# Side-chain replacements in a minibinder against a Caldilineaceae ester cyclase

The surface covered by the binder lies on an ester cyclase from a Caldilineaceae bacterium. It comprises a helix near the end of the target chain, the short tail that follows it, and two neighbouring loops. The binder is a helical protein of 72 residues. All structures and binding outcomes here come from computation, and none has been measured experimentally.

Target sequence: MCCIELYWAAWHGHDAQALVSLYALDGVYQDPLTDKPLKGMAIGTHACTFWEALPDLRFALTETLRADGLIAVTWTLNGVCTGMWQGVPPSGRTICLPGATHFQIVQRRIRSVQSYFDVKTLLEQLDF

Starting binder: SEIEEMMKGLSPAQRRFANRIAKVLVEQGNEEFVERMIRRFEEKAKRNPRIAKLLLLIAALMRERLEERRRQ

Predicted structure:
């Protein structure tokens, strides 16, 4: 099973340790909500904020493009916000957020993950 | 300051979240977009008392960043 398949399985399984274990030692994660690239267990802690807010979180993958160790995936993030999100009370709203993720894989480990999505759209779906 | 007073009613997590959202929205958009989002948050705060302080802090931080950008 390739590293990317395990990546989405870890997200859908809400398994922070499995998710973090896919990264190389210096591997980093970044998205529009991270202030700077995250390493190690900070990646897992960040994922936990999403799992808490969206207990039914699921990425519906639409397209995958591969070029050697570079992989781009487009997706829609789905879930119902029934939990707290970074101290913000649950909105009860349904999330359907389009986005994309770019991976760099080196020696079967993740060197970097960069996710892209529109923060304004996310906030509107959460009733901000 | 006004922003410091607004922060007193919010958790450290909420303060960090507000700073991050304000930064992202101001960096993503032109002046017209940023002003529109500020007005949206201020209007929402009138109708959503449970997160009103958070919305107003985001709006205030966005104003501060927009003013800083205008001076550059």

Each candidate is built on the best design so far, called the template, and is compared with it. Replacements always refer to the binder.

## 1. Candidate F33Q, F41I

The variant carrying F33Q and F41I has a predicted affinity far below the template's. In the template, both phenylalanines sit in binder helix 3, with F33 against target K120 and F41 against target F128. Neither new side chain keeps a steady contact. The loss of broad aromatic surfaces is a plausible cause, although the two effects cannot be separated.

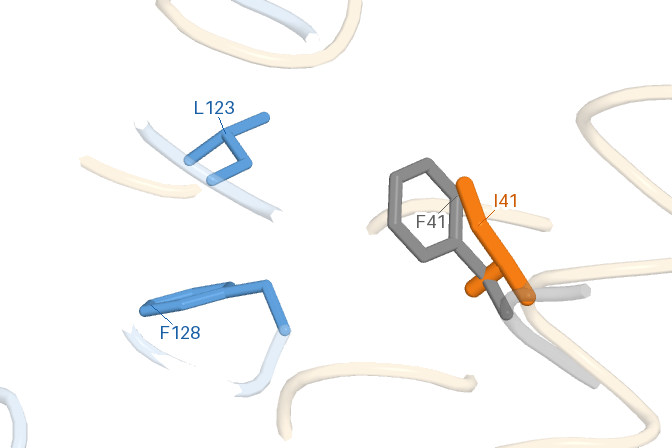
Close-up of F41I with target L123 and F128, showing the old side chain in gray, the new one in orange and target residues in blue. Only one of the repeated predictions is pictured each time, with dashes for its possible hydrogen bonds; the text goes by what most predictions agree on, which may be fewer bonds.

## 2. Candidate A13Q

A13Q is a predicted gain for binding. The alanine, in binder helix 2, only grazes target Q86. Glutamine rests against that residue and forms a hydrogen bond to the backbone of target G87, suggesting that a longer polar side chain suits this loop. The candidate becomes the template.

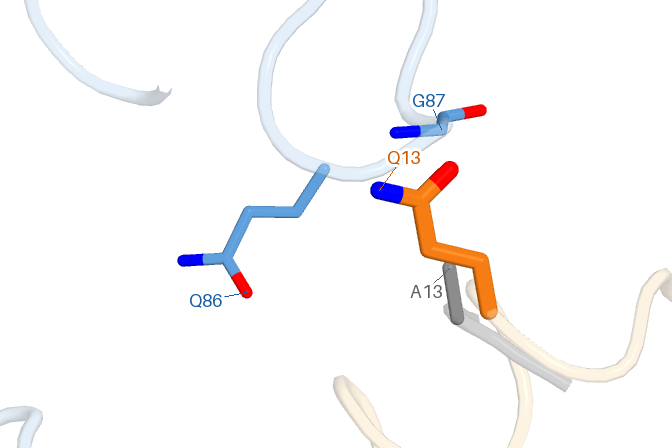
Close-up of A13Q with target Q86 and G87.

## 3. Candidate Q13A, F33Y

The modelled interface with Q13A and F33Y is likely worse than the template's. Returning to alanine gives up the packing on target Q86 and the bond to target G87, whereas Y33 lies against target K120 as phenylalanine does. Given the previous candidate, the reversion may be explanation enough, and the tyrosine's own effect remains unknown.

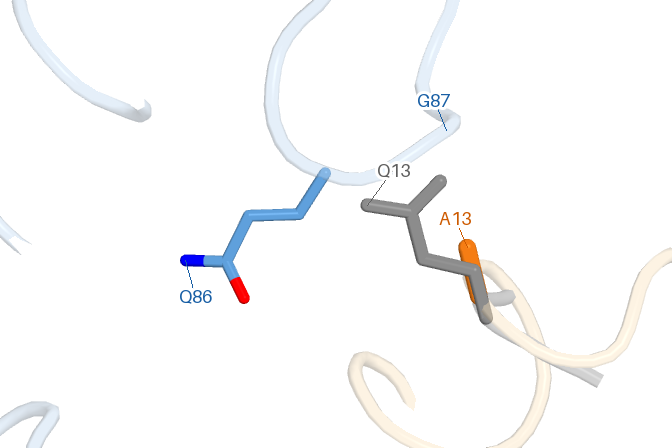
Close-up of Q13A with target Q86 and G87.

## 4. Candidate I51A

In the I51A variant, predicted recognition of the target is far poorer. I51, in the loop between binder helices 3 and 4, packs against target F128. With alanine the binder shifts, and position 51 meets target G87 instead. Binder Q13 and Q14 lose their hydrogen bonds to that glycine, and new contacts elsewhere do not compensate. The isoleucine's hydrophobic bulk appears to help seat the whole binder.

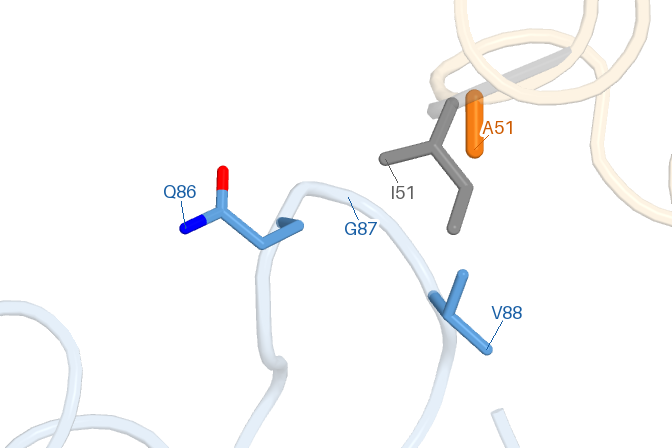
Close-up of I51A with target Q86, G87 and V88, with the old binder laid onto the new pose.

## 5. Candidate R40K

The R40K variant roughly matches the template in predicted affinity. R40, in binder helix 3, packs and forms a salt bridge with target E124 and bonds to the backbone of target F128. Lysine retains only the salt bridge and lies near the similarly charged target K120. Arginine's additional contacts seem dispensable, and the template is unchanged.

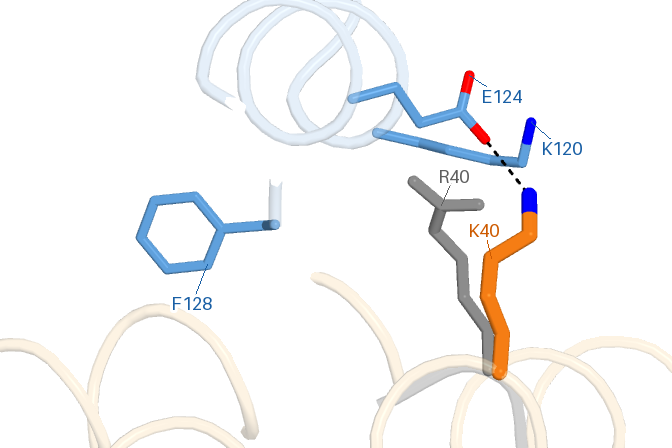
Close-up of R40K with target K120, E124 and F128.

## 6. Candidate V24A, L55R

Together, V24A and L55R are a computed gain for binding. In helix 4, R55 preserves the leucine's contact with target F128 and adds a salt bridge and a backbone hydrogen bond to target D127. Arginine is suited to both roles, having a nonpolar stem and a charged tip. In helix 2, A24 still touches target V119, while binder I21 and L25 gain packing, perhaps because alanine allows a closer approach. Neither replacement can be credited alone, and both enter the template.

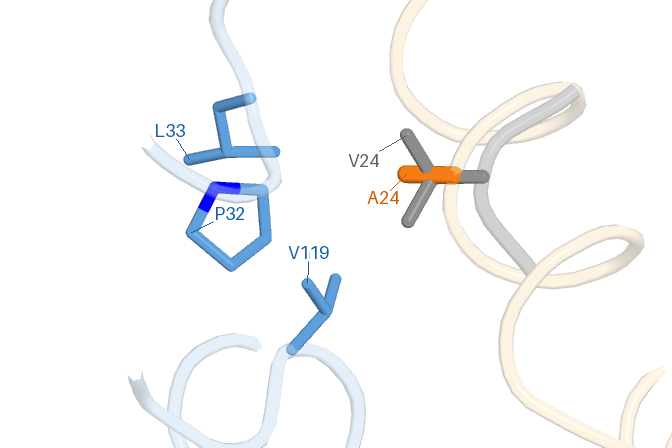
Close-up of V24A with target P32, L33 and V119.

## 7. Candidate F17I

With F17I, the modelled interface is likely about as good as the template's. F17, in helix 2, spans target W85, Q86, V88 and F128, while isoleucine reaches only W85 and Q86. Binder L54 and I58 gain contact with target F128, which may offset the loss. The template keeps F17.

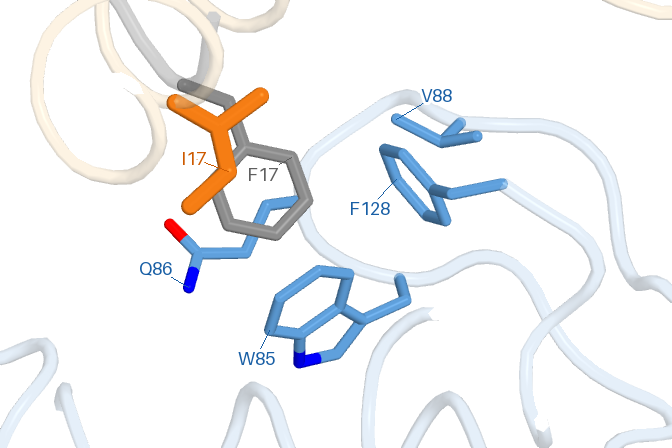
Close-up of F17I with target W85, Q86, V88 and F128.

## 8. Candidate Q13Y, Q14I

In the Q13Y, Q14I variant, recognition is predicted to be poorer. Both glutamines, neighbours in helix 2, bond to the backbone of target G87 in the template. Y13 merely brushes target Q86, and I14 touches G87 but has no polar group to offer it. This exposed backbone probably favors a hydrogen-bonding partner over nonpolar bulk.

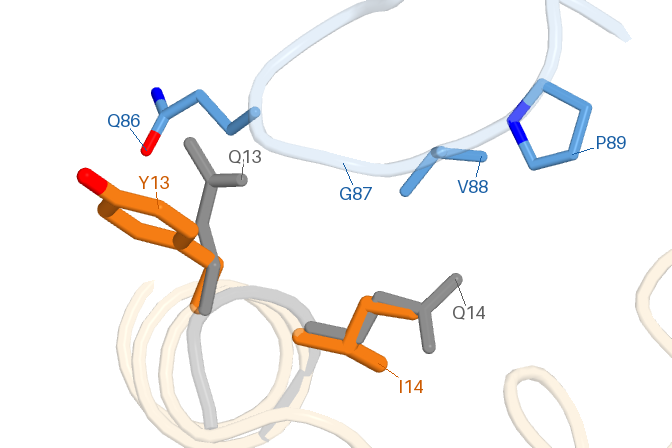
Close-up of Q14I and Q13Y with target Q86, G87, V88 and P89.

## 9. Candidate L25F, M37Q

Combining L25F and M37Q lowers the predicted affinity. F25, in helix 2, meets target V119, K120 and L123 as leucine does, and Q37, in helix 3, still lies against K120. The losses occur elsewhere: binder Q28 no longer bonds to target K120, F41 leaves target F128, and K44 loses its salt bridge to target D127. The larger ring may disturb the fit, but either replacement could be responsible.

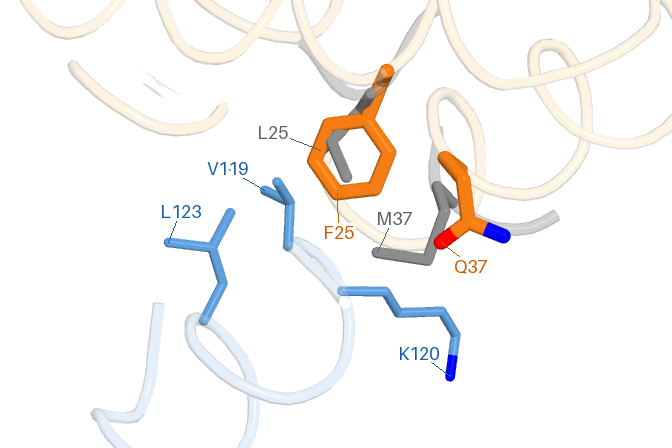
Close-up of L25F and M37Q with target V119, K120 and L123.

## 10. Candidate R20I

R20I makes little predicted difference to binding. In this template R20, in helix 2, only skims target L33 and D35. Isoleucine packs against L33, a chemically reasonable pairing that brings no evident benefit, and it is not carried forward.

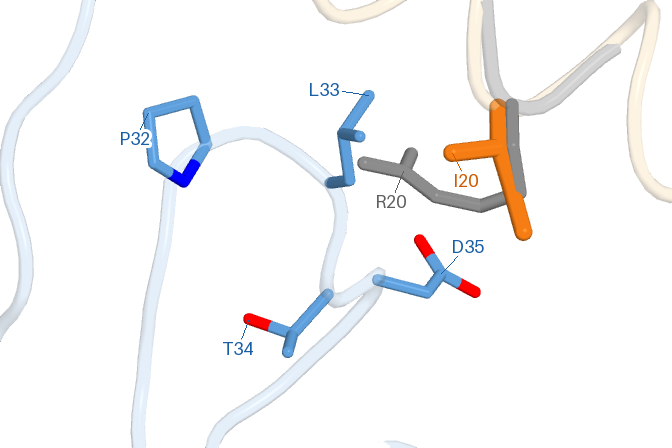
Close-up of R20I with target P32, L33, T34 and D35.

## 11. Candidate R50F, I58L

The interface computed for R50F with I58L is likely worse than the template's. From the binder loop, R50 bonds to the backbones of target P89 and D127, rests on S91 and pairs with the charge of D127. Phenylalanine cannot form these bonds and scarcely reaches target P89 and P90. Binder R55 also loses its salt bridge. Position 58, in helix 4, is marginal to target F128 with either side chain, so the lost polar network is the likelier cause.

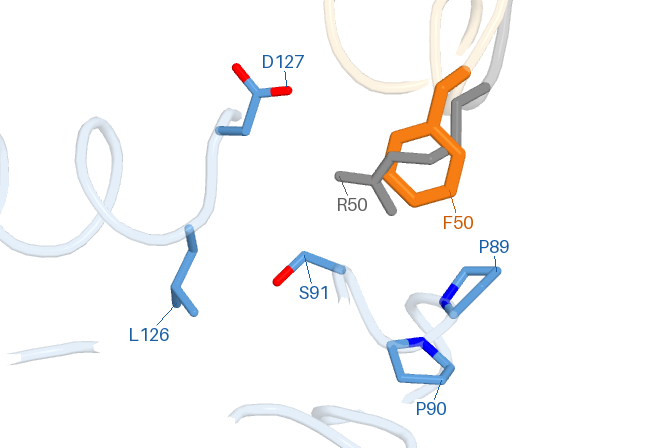
Close-up of R50F with target P89, P90, S91, L126 and D127.

## 12. Candidate F17M

In the F17M variant, modelled recognition falls below the template's. Methionine reaches the same target residues as phenylalanine: W85, Q86, V88 and F128. As with F17I, binder L54 and I58 gain contact with F128, and binder Q28 loses its bond to target K120. The contacts therefore do not explain why methionine fares worse than isoleucine.

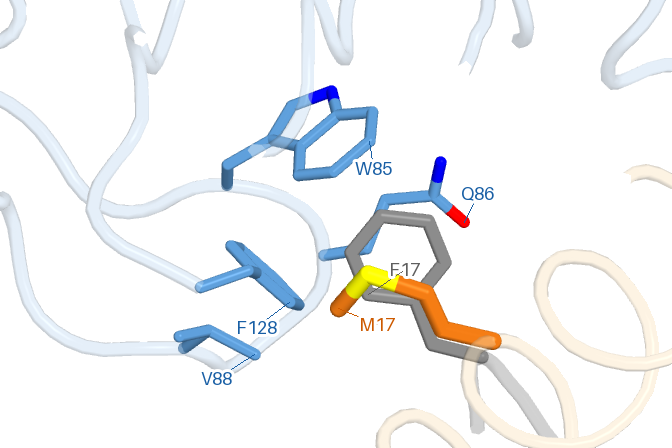
Close-up of F17M with target W85, Q86, V88 and F128.

## 13. Candidate R20I, R40H

With R20I and R40H, predicted affinity stays close to the template's. I20 again packs against target L33. H40 exchanges the salt bridge to target E124 for a bond to the backbone of target F128, and several contacts elsewhere lapse, including the salt bridge from binder R55. Both positions appear tolerant, and neither replacement is kept.

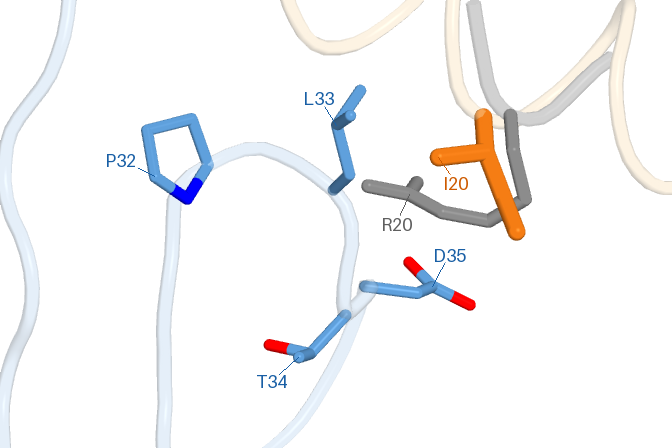
Close-up of R20I with target P32, L33, T34 and D35.

## 14. Candidate Q13H, R55Y

Q13H with R55Y is a large predicted loss for binding. H13 bonds to target Q86 in place of G87. Y55 still lies against target F128 but forms neither of arginine's interactions with target D127. The binder shifts, with its Q14 leaving target G87 and its F17 leaving target V88. Weakening two separate attachment points may unseat it, although their shares are unresolved.

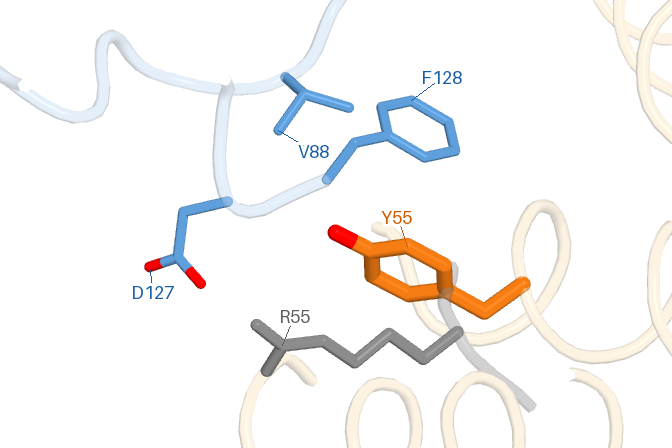
Close-up of R55Y with target V88, D127 and F128.

## 15. Candidate R50H, I51R

The modelled interface for R50H and I51R is likely inferior to the template's. The shorter H50 hardly reaches target D127 and loses arginine's polar network. R51 bonds to the backbones of target P89 and L126 but abandons the packing on F128, and binder K44 loses contacts with target D127 and F128. Moving the arginine one place along the loop apparently replaces neither original role.

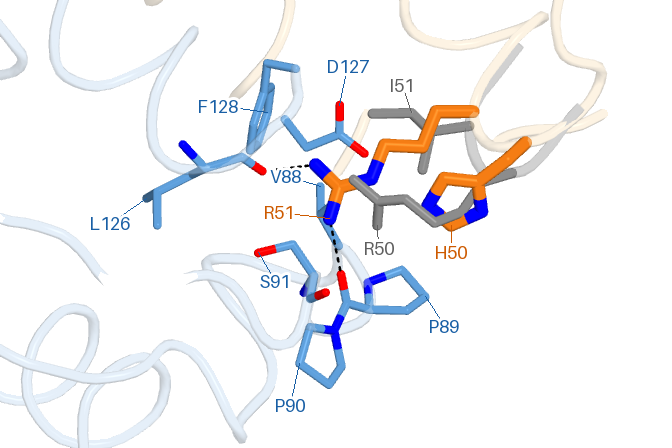
Close-up of I51R and R50H with target V88, P89, P90, S91, L126, D127 and F128.

## 16. Candidate A18M, M37N

In the A18M, M37N variant, predicted recognition improves. A18, in helix 2, has no steady target contact, and methionine only just reaches target V88. N37 keeps the packing on target K120 and adds a hydrogen bond that Q37 does not make, so the shorter amide may be better placed. Binder I51 gains target P89 and I58 gains target F128, while Q13 loses its bond to target G87 and F17 leaves F128. The gain belongs to the pair, and both join the template.

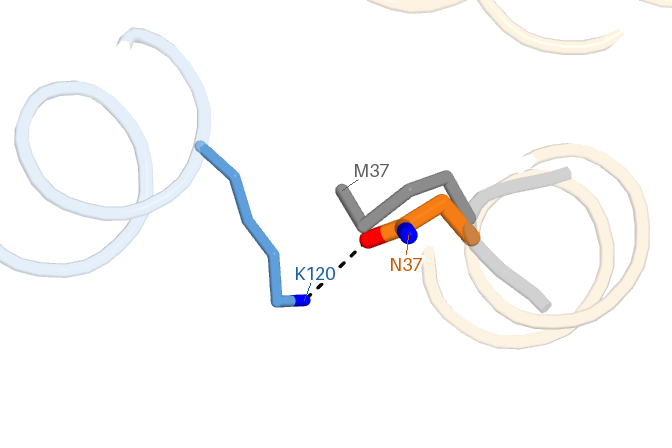
Close-up of M37N with target K120.

## 17. Candidate E27A

The E27A variant is about level with the template in predicted affinity. Neither side chain at this helix 2 position makes steady contact with the target, which is consistent with the neutral outcome. The template retains E27.

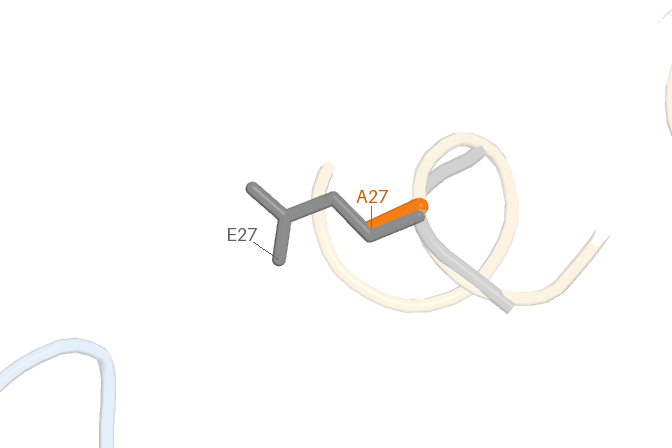
Close-up of E27A, with no target residue close enough to be drawn.

## The final design and the preferences of the target

Candidate 16 is the best design overall, carrying A13Q, A18M, V24A, M37N and L55R. It is predicted to bind far better than the starting design, and its interface is modelled with confidence.

Final binder: SEIEEMMKGLSPQQRRFMNRIAKALVEQGNEEFVERNIRRFEEKAKRNPRIAKLRLLIAALMRERLEERRRQ

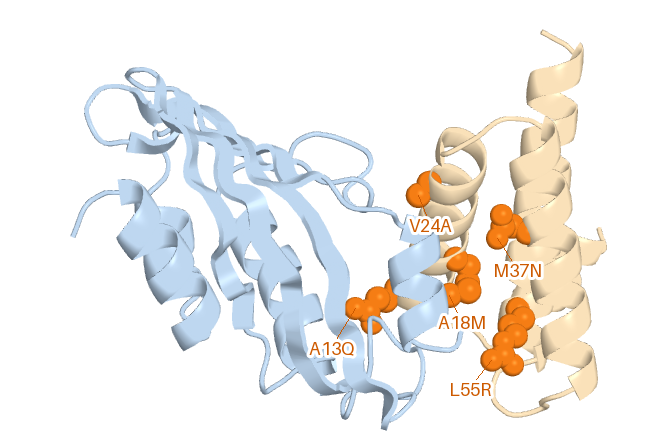
The final complex, with the target in pale blue, the binder in pale orange and side chains that differ from the start as orange spheres.

The predictions favor a hydrophobic enclosure for target F128, supplied by binder I21, F41, I51, I58 and the stem of R55. Beside it, they favor arginines at binder positions 50 and 55, both paired with target D127. The target loop from W85 to V88 is best served by glutamines at 13 and 14, with phenylalanine or isoleucine at 17.

Along the target helix, the favored design places A24 and L25 against target V119, and F33, Q28 and N37 around target K120. Support for A24, R55, M18 and N37 comes only from paired replacements. Binder positions 20, 27 and 40 tolerate the alternatives tried.

The predictions argue against shrinking I51, placing methionine at 17, or giving up F33 and F41 together. They also disfavor the combinations that remove the glutamines facing target G87 or the arginines facing target D127.